Biochemist: The target is beta-N-acetylglucosaminidase from Lachnospiraceae: MEKEINLAVVLKMRELLENQDIRVVLTREQDMFMKLEERVQVANGEKADLFVSIHCNYYEKDSSIYGLECYYCKGAEEGKYYAERILDTIEKSGEIVSRNAKPSGYYILKNTTVPAVLVEVGYLSNYNERNQLTSGEYQGKLAQGLVEGILEGLEGKAG

The starting nanobody, numbered sequentially, is: QVQLVETGGGLVQAGGSLRLSCVASGGTSRILTVGWFRQAPGKERDFVAGILMGFGFTYYQDSVKGRFTISRDNAKNTVYLQMNSLKPEDTAVYYCKAIALGGTSASSIYEVWGRGTLVTVSS

Here is the predicted structure of the unmutated complex.
Amino acid sequence: MEKEINLAVVLKMRELLENQDIRVVLTREQDMFMKLEERVQVANGEKADLFVSIHCNYYEKDSSIYGLECYYCKGAEEGKYYAERILDTIEKSGEIVSRNAKPSGYYILKNTTVPAVLVEVGYLSNYNERNQLTSGEYQGKLAQGLVEGILEGLEGKAG
Amino acid sequence: QVQLVETGGGLVQAGGSLRLSCVASGGTSRILTVGWFRQAPGKERDFVAGILMGFGFTYYQDSVKGRFTISRDNAKNTVYLQMNSLKPEDTAVYYCKAIALGGTSASSIYEVWGRGTLVTVSS
């Protein structure tokens, strides 16, 4: 279920970004055996302006927790910048409930040489959010809000 | 399904202006983004400008920044490309492309292209 949701959101984001002339290289393919090290190598090898990883969260101990979160590498100012731009556009949409931008020790964030964020788009342990996350309409809203934050960040850096 | 029709192309002198229109019709699908692309003779189709239909964020190819402006009129279901200070290098067939939710499944997205409108810039 999570892999299907992540892929659906990523594919929608790609279509929106490419309609804005942003080159997108996907690290998640159908074979789903791609290692984290392999995903990091693709991002670094492409000299990307930004690496974005899309995931769903799960919290077994409290199924009432919900909301989108963005993570960046501890001490990485560019990652933090993009995470904050993404959260700002998500909050302003009024359509997606969000939590905070947080520093993290996630392997994929620590080992990427380009600016990087990891987005937990919602909690599969929350019944309502799980239902939303499986909806194509909600996935479209997610993709639009995420892409708007990414583009705001890229435009601000490019000047 | 949504259908797109471009209008506003034509012949113009270098330094002149044109405004292209992309009119959307025929659908109940939510349009997520609209982009303008162009194809010069013998070239691949290239991005020109785009707009996200949420907050109206716009993005431009570097070669057109400051000269072209993309905008929308939701009441008319139309996206515009205002092209100022035109150069012979801008000569191309201009296409609009939309990404929309829907199709035969509410969970799917699809793309739709207009048929294009020719812009010729003479020196």

Structural biologist: All structures and effects on binding here are a prediction model's plausible guesses, not measurements.

Biochemist: How would T to F at position 33, V to S at 34 and L to P at 52, in the binder's CDR1 and CDR2, change the interaction?

Structural biologist: They are predicted to weaken it. Neither the starting design nor this candidate docks convincingly, so contacts cannot explain why.

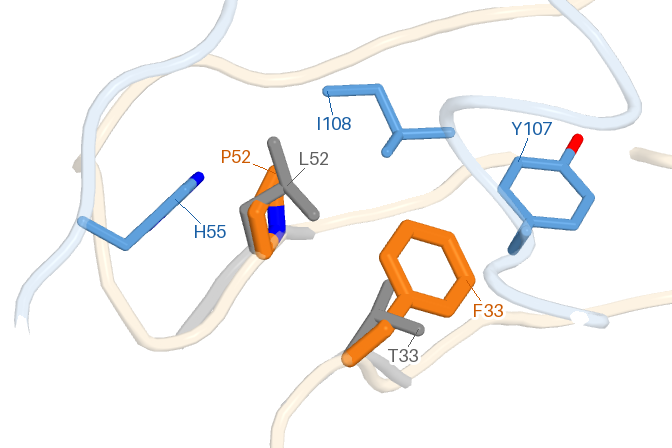
T to F at 33 and L to P at 52, with old side chains gray, new ones orange, and target H55, Y107 and I108 blue. These views use one predicted model apiece and draw its polar contacts as dashes; only those that persist from model to model count as bonds in the text.

Biochemist: Can G to R at position 50 in CDR2, with S to G at 107 and I to Y at 109 in CDR3, be considered beneficial?

Structural biologist: No, they are modelled as detrimental, again without a reliable placement to interpret.

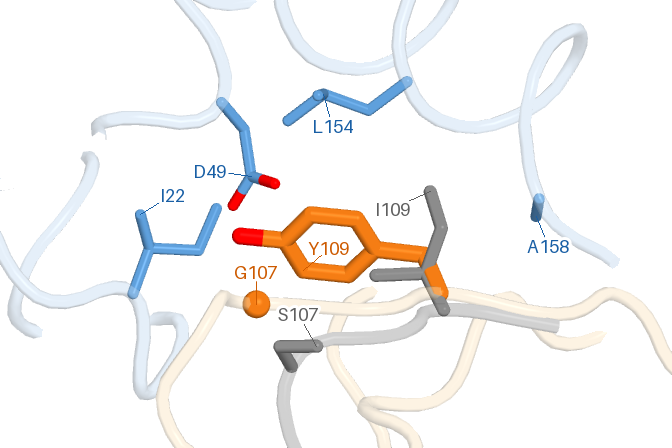
I to Y at 109 and S to G at 107, with target I22, D49, L154 and A158.

Biochemist: Evaluate one change per CDR: R to K at position 30, F to L at 55 and L to F at 101.

Structural biologist: Predicted affinity decreases. The pose remains uncertain, and the starting design stays the parent.

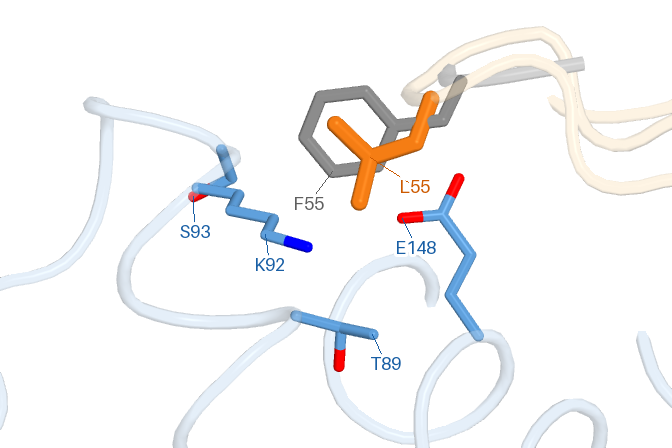
F to L at 55, with target T89, K92, S93 and E148.

Biochemist: Are G to L at position 54 and F to N at 55 in CDR2, plus I to V at 99 in CDR3, favourable?

Structural biologist: Yes, strongly favourable in the prediction, and this confidently docked candidate becomes the parent. Binder L54 rests against target S93, E95, K141 and Q144, its backbone hydrogen-bonding to Q144. Binder N55 hydrogen-bonds to target E148 and the backbone of T89 and S93, while binder V99 meets target L16. Leucine plausibly adds buried surface and asparagine satisfies polar groups, but no single change can take the credit.

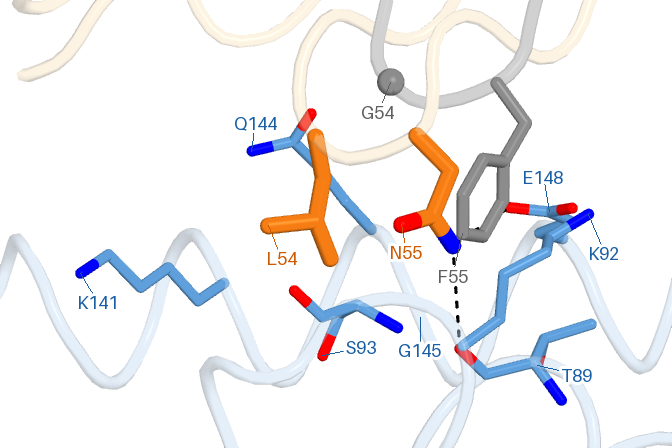
F to N at 55 and G to L at 54, with target T89, S93, Q144 and E148.

Biochemist: Categorise F to M at position 57, Y to S at 59 and E to N at 111.

Structural biologist: In CDR2, F57 covers target E148, L151 and E152, and Y59 touches target Q20 and L151. CDR3's E111 lies near target E15. The set is predicted to be strongly affinity-reducing. Binder N111 and S59 gain hydrogen bonds, but the pose shifts and binder R30 loses its salt bridge to target E137. Losing two aromatic rings probably outweighs relieving the charge repulsion.

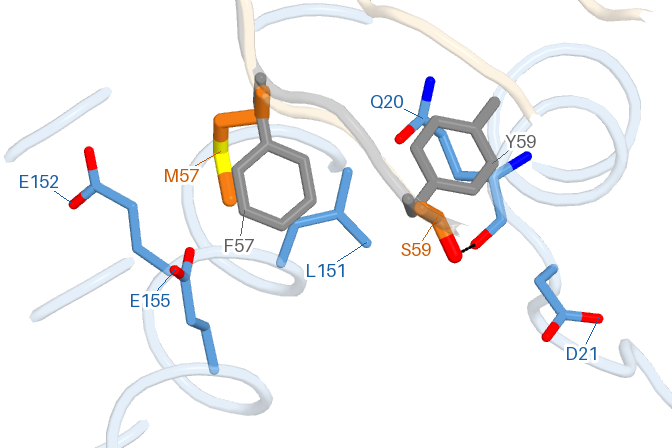
F to M at 57 and Y to S at 59, with target Q20, L151 and E152.

Biochemist: Up, down or flat: binding after T to L at position 33 and V to P at 99?

Structural biologist: Both parent residues touch target L16. Predicted binding goes sharply down, with no dependable pose. Leucine may crowd the site, or proline may distort CDR3.

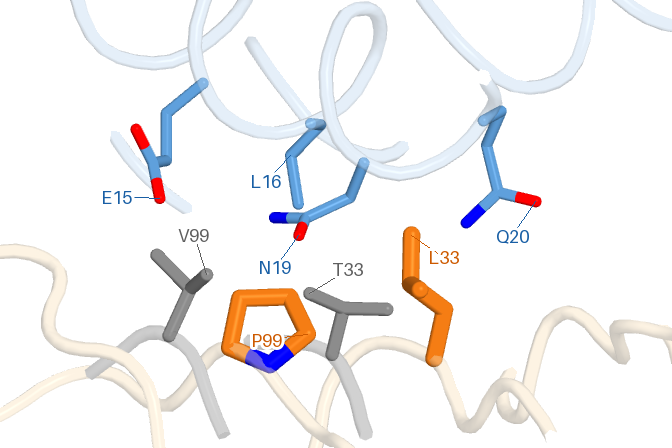
V to P at 99 and T to L at 33, with target E15, L16, N19 and Q20.

Biochemist: How would L to F at position 32 and Y to F at 59 affect the interaction?

Structural biologist: CDR1's L32 nestles against target L16, G140 and Q144, and binder Y59 against target Q20 and L151. The pair is expected to weaken it greatly, and docking becomes uncertain. Either extra bulk at 32 or the missing hydroxyl at 59 could be responsible.

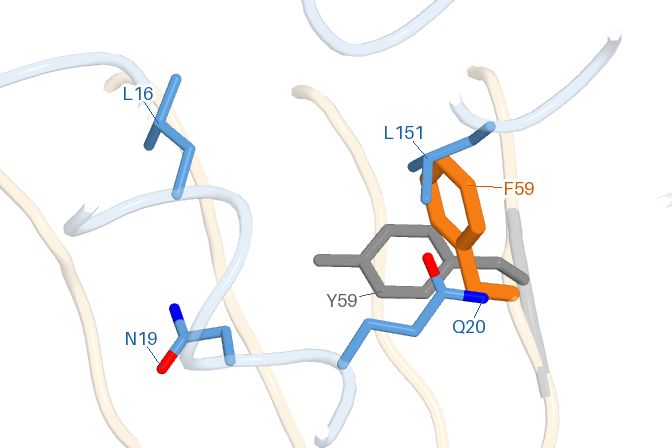
Y to F at 59, with target L16, N19, Q20 and L151.

Biochemist: Do F to I at position 57 and V to R at 99 benefit engagement?

Structural biologist: Binder F57 lies on the target helix around L151, and binder V99 on target L16. No, the changes are modelled as highly detrimental, leaving no trustworthy pose. Arginine may suit that hydrophobic contact poorly, and isoleucine lacks the ring's broad face.

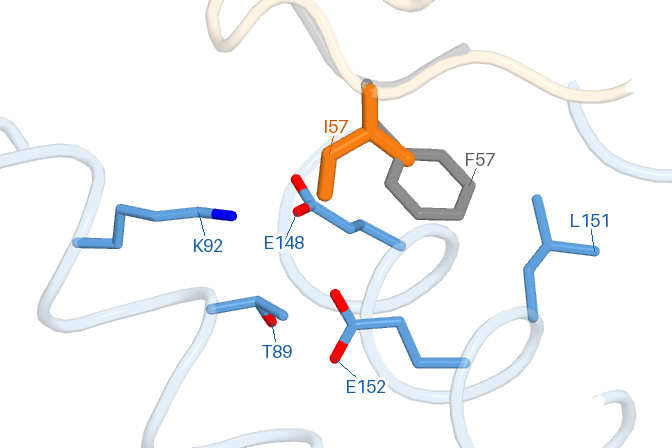
F to I at 57, with target E148, L151 and E152.

Biochemist: Evaluate N to F at position 55, A to P at 106 and E to P at 111.

Structural biologist: Binder N55 bonds to target T89, S93 and E148. In CDR3, A106 grazes target K12, T134, G136 and Q139, and E111 neighbours target E15. Computed affinity decreases steeply. Binder F55 still touches target S93 and E148, but its ring cannot supply those hydrogen bonds, a likely cost. The prolines make little contact and might also alter the loop.

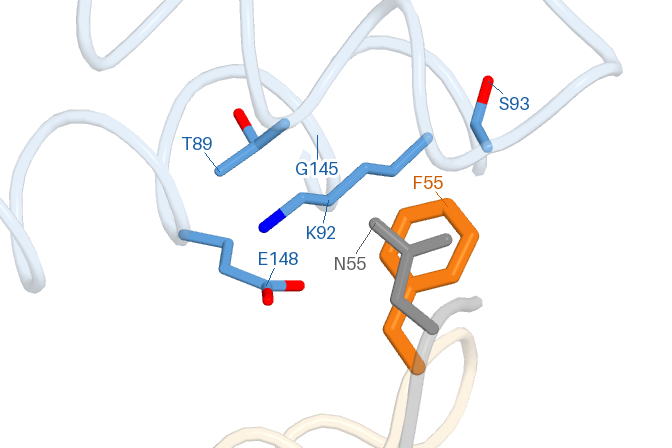
N to F at 55, with target T89, K92, S93 and E148.

Biochemist: Is it favourable to change L to V at position 32, L to W at 101 and I to T at 109?

Structural biologist: On the target, binder L32 touches L16, G140 and Q144; binder L101 touches K12, G136 and E137; and binder I109 touches K12 and E15. No, the prediction is unfavourable. Binder T109 gains hydrogen bonds to target E15 and N19, but the pose moves, binder V32 loses target G140, and binder R30's salt bridge breaks. The bulky tryptophan, now reaching target L16 and G140, may displace its neighbours.

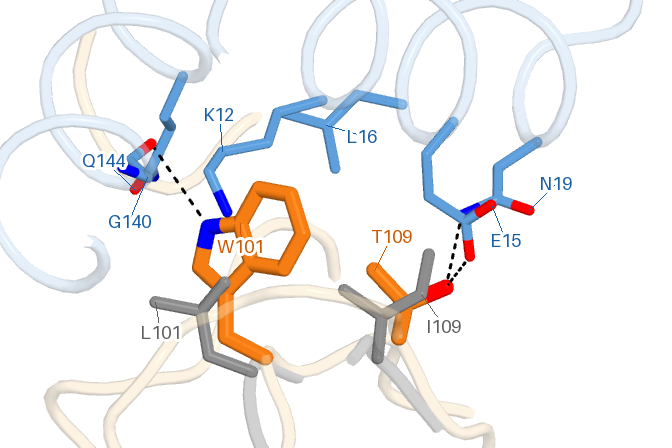
L to W at 101 and I to T at 109, with target K12, E15, L16, N19 and G140.

Biochemist: Categorise T to S at position 33: affinity-enhancing, reducing or neutral?

Structural biologist: Binder T33 leans on target L16. The change is predicted to be affinity-enhancing and is carried into the parent. Serine only brushes that leucine. Removing a methyl group may ease crowding, though the contacts alone don't explain the gain.

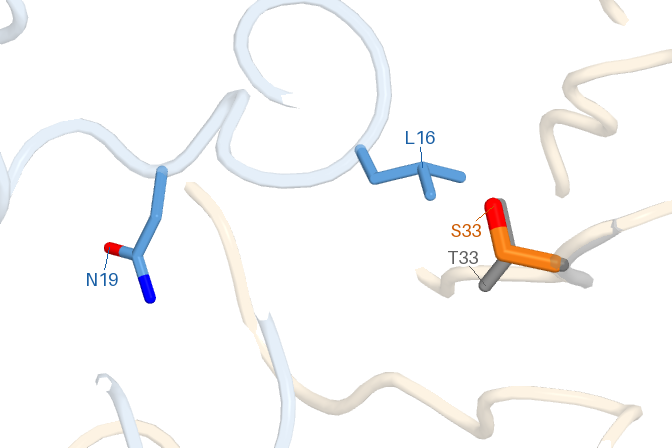
T to S at 33, with target L16 and N19.

Biochemist: Up, down or flat after S to M at position 33 and L to E at 52?

Structural biologist: Binder S33 skims target L16, while binder L52 sits against target V147 and E148. Modelled binding goes far down, without a credible pose. Glutamate probably repels target E148, and methionine may be too large.

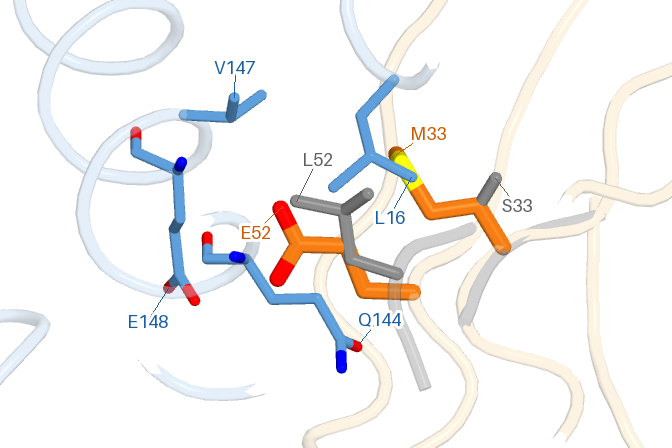
L to E at 52 and S to M at 33, with target L16, V147 and E148.

Biochemist: What would L to Y at position 32, L to F at 54 and Y to F at 59 do to the interaction?

Structural biologist: In this parent, L32 contacts target G140 and Q144, L54 contacts target S93, K141 and Q144, and Y59 contacts target L151. The changes are predicted to weaken it substantially. The binder shifts, its F54 meets target E148, and positions 53 and 54 lose their backbone hydrogen bonds to target Q144. The rings may not fit where the leucines do.

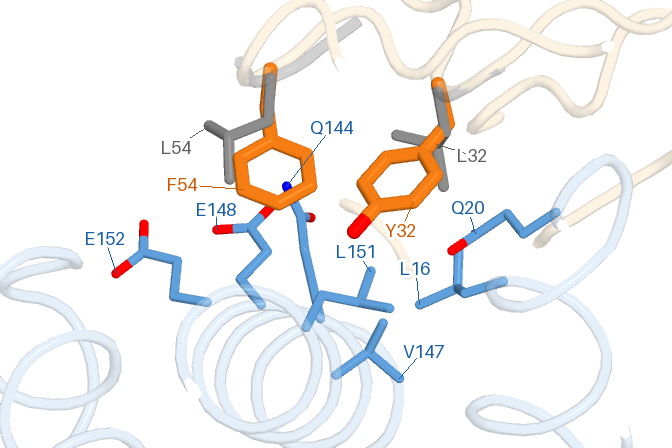
L to Y at 32 and L to F at 54, with target L16, Q144 and E148.

Biochemist: Can L to D at position 32 alone be regarded as beneficial?

Structural biologist: That leucine lies against target G140 and Q144. No, the change is computed to be severely detrimental, and the placement becomes unreliable. Aspartate likely sacrifices hydrophobic packing while burying a charge.

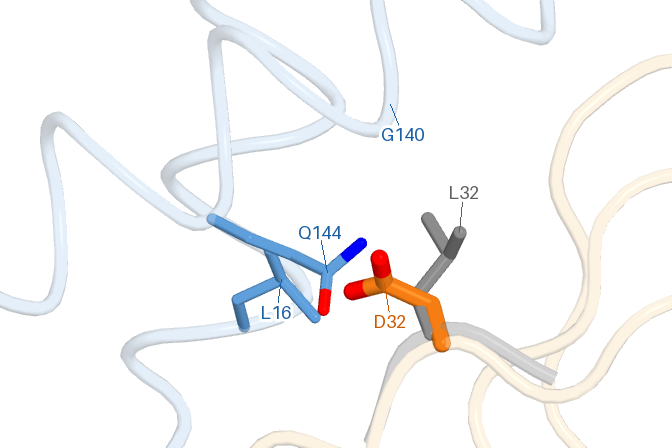
L to D at 32, with target L16, G140 and Q144.

Biochemist: Evaluate M to F at position 53 with A to P at 106.

Structural biologist: Both parent residues hydrogen-bond through their backbones, M53 to target Q144 and A106 to target K12. Predicted affinity increases, making this candidate the parent. Both bonds persist, so contacts offer no clear explanation. Proline might steady CDR3, but its effect cannot be separated from phenylalanine's.

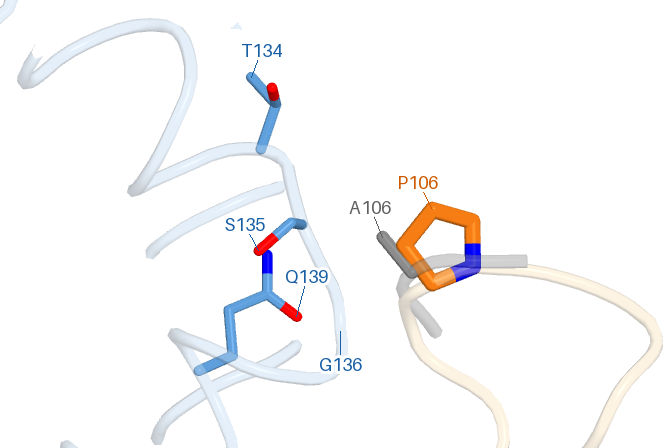
A to P at 106, with target T134, S135, G136 and Q139.

Biochemist: Is I to P at position 109 favourable?

Structural biologist: The isoleucine rests on target K12 and E15. No, the change is predicted to be unfavourable. Proline keeps both contacts, while the backbone bond to target K12 passes from binder P106 to S107, suggesting a less suitable loop shape.

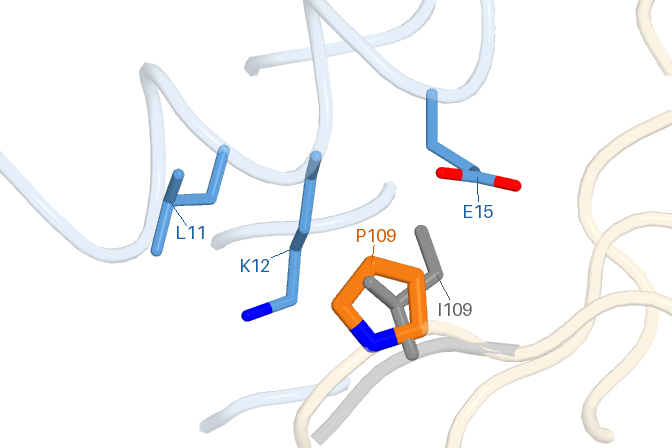
I to P at 109, with target L11, K12 and E15.

Biochemist: Which design comes out best overall?

Structural biologist: The current parent, predicted to bind far better than the start. It carries S33, F53, L54, N55, V99 and P106: QVQLVETGGGLVQAGGSLRLSCVASGGTSRILSVGWFRQAPGKERDFVAGILFLNGFTYYQDSVKGRFTISRDNAKNTVYLQMNSLKPEDTAVYYCKAVALGGTSPSSIYEVWGRGTLVTVSS

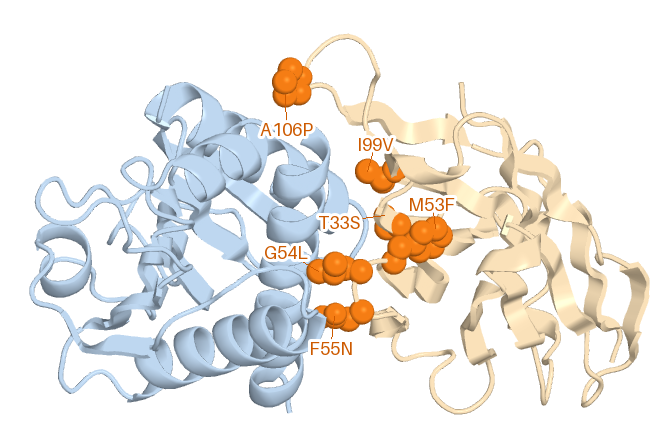
The final complex, with the target pale blue, the binder pale orange and side chains differing from the start as orange spheres.

Biochemist: What does this target want from a binder?

Structural biologist: The predictions favour a CDR2 fitted along the target helix bearing Q144, E148 and L151. That means leucines at binder positions 52 and 54, backbone hydrogen bonds from 53 and 54, a hydrogen-bonding asparagine at 55, phenylalanine at 57 and tyrosine at 59. Around target K12, E15 and L16, they favour aliphatic side chains at binder 32, 99, 101 and 109, with a small serine at 33, and accept proline at 106. Framework F37 and F47 add packing around target N19, and framework K65 pairs with target E155.

They disfavour aspartate at binder 32 and proline at 109. Less certainly, since these changes come in groups, they discourage rings at 32, 54 and 55, extra bulk at 33 and 101, and charges at 52 and 99.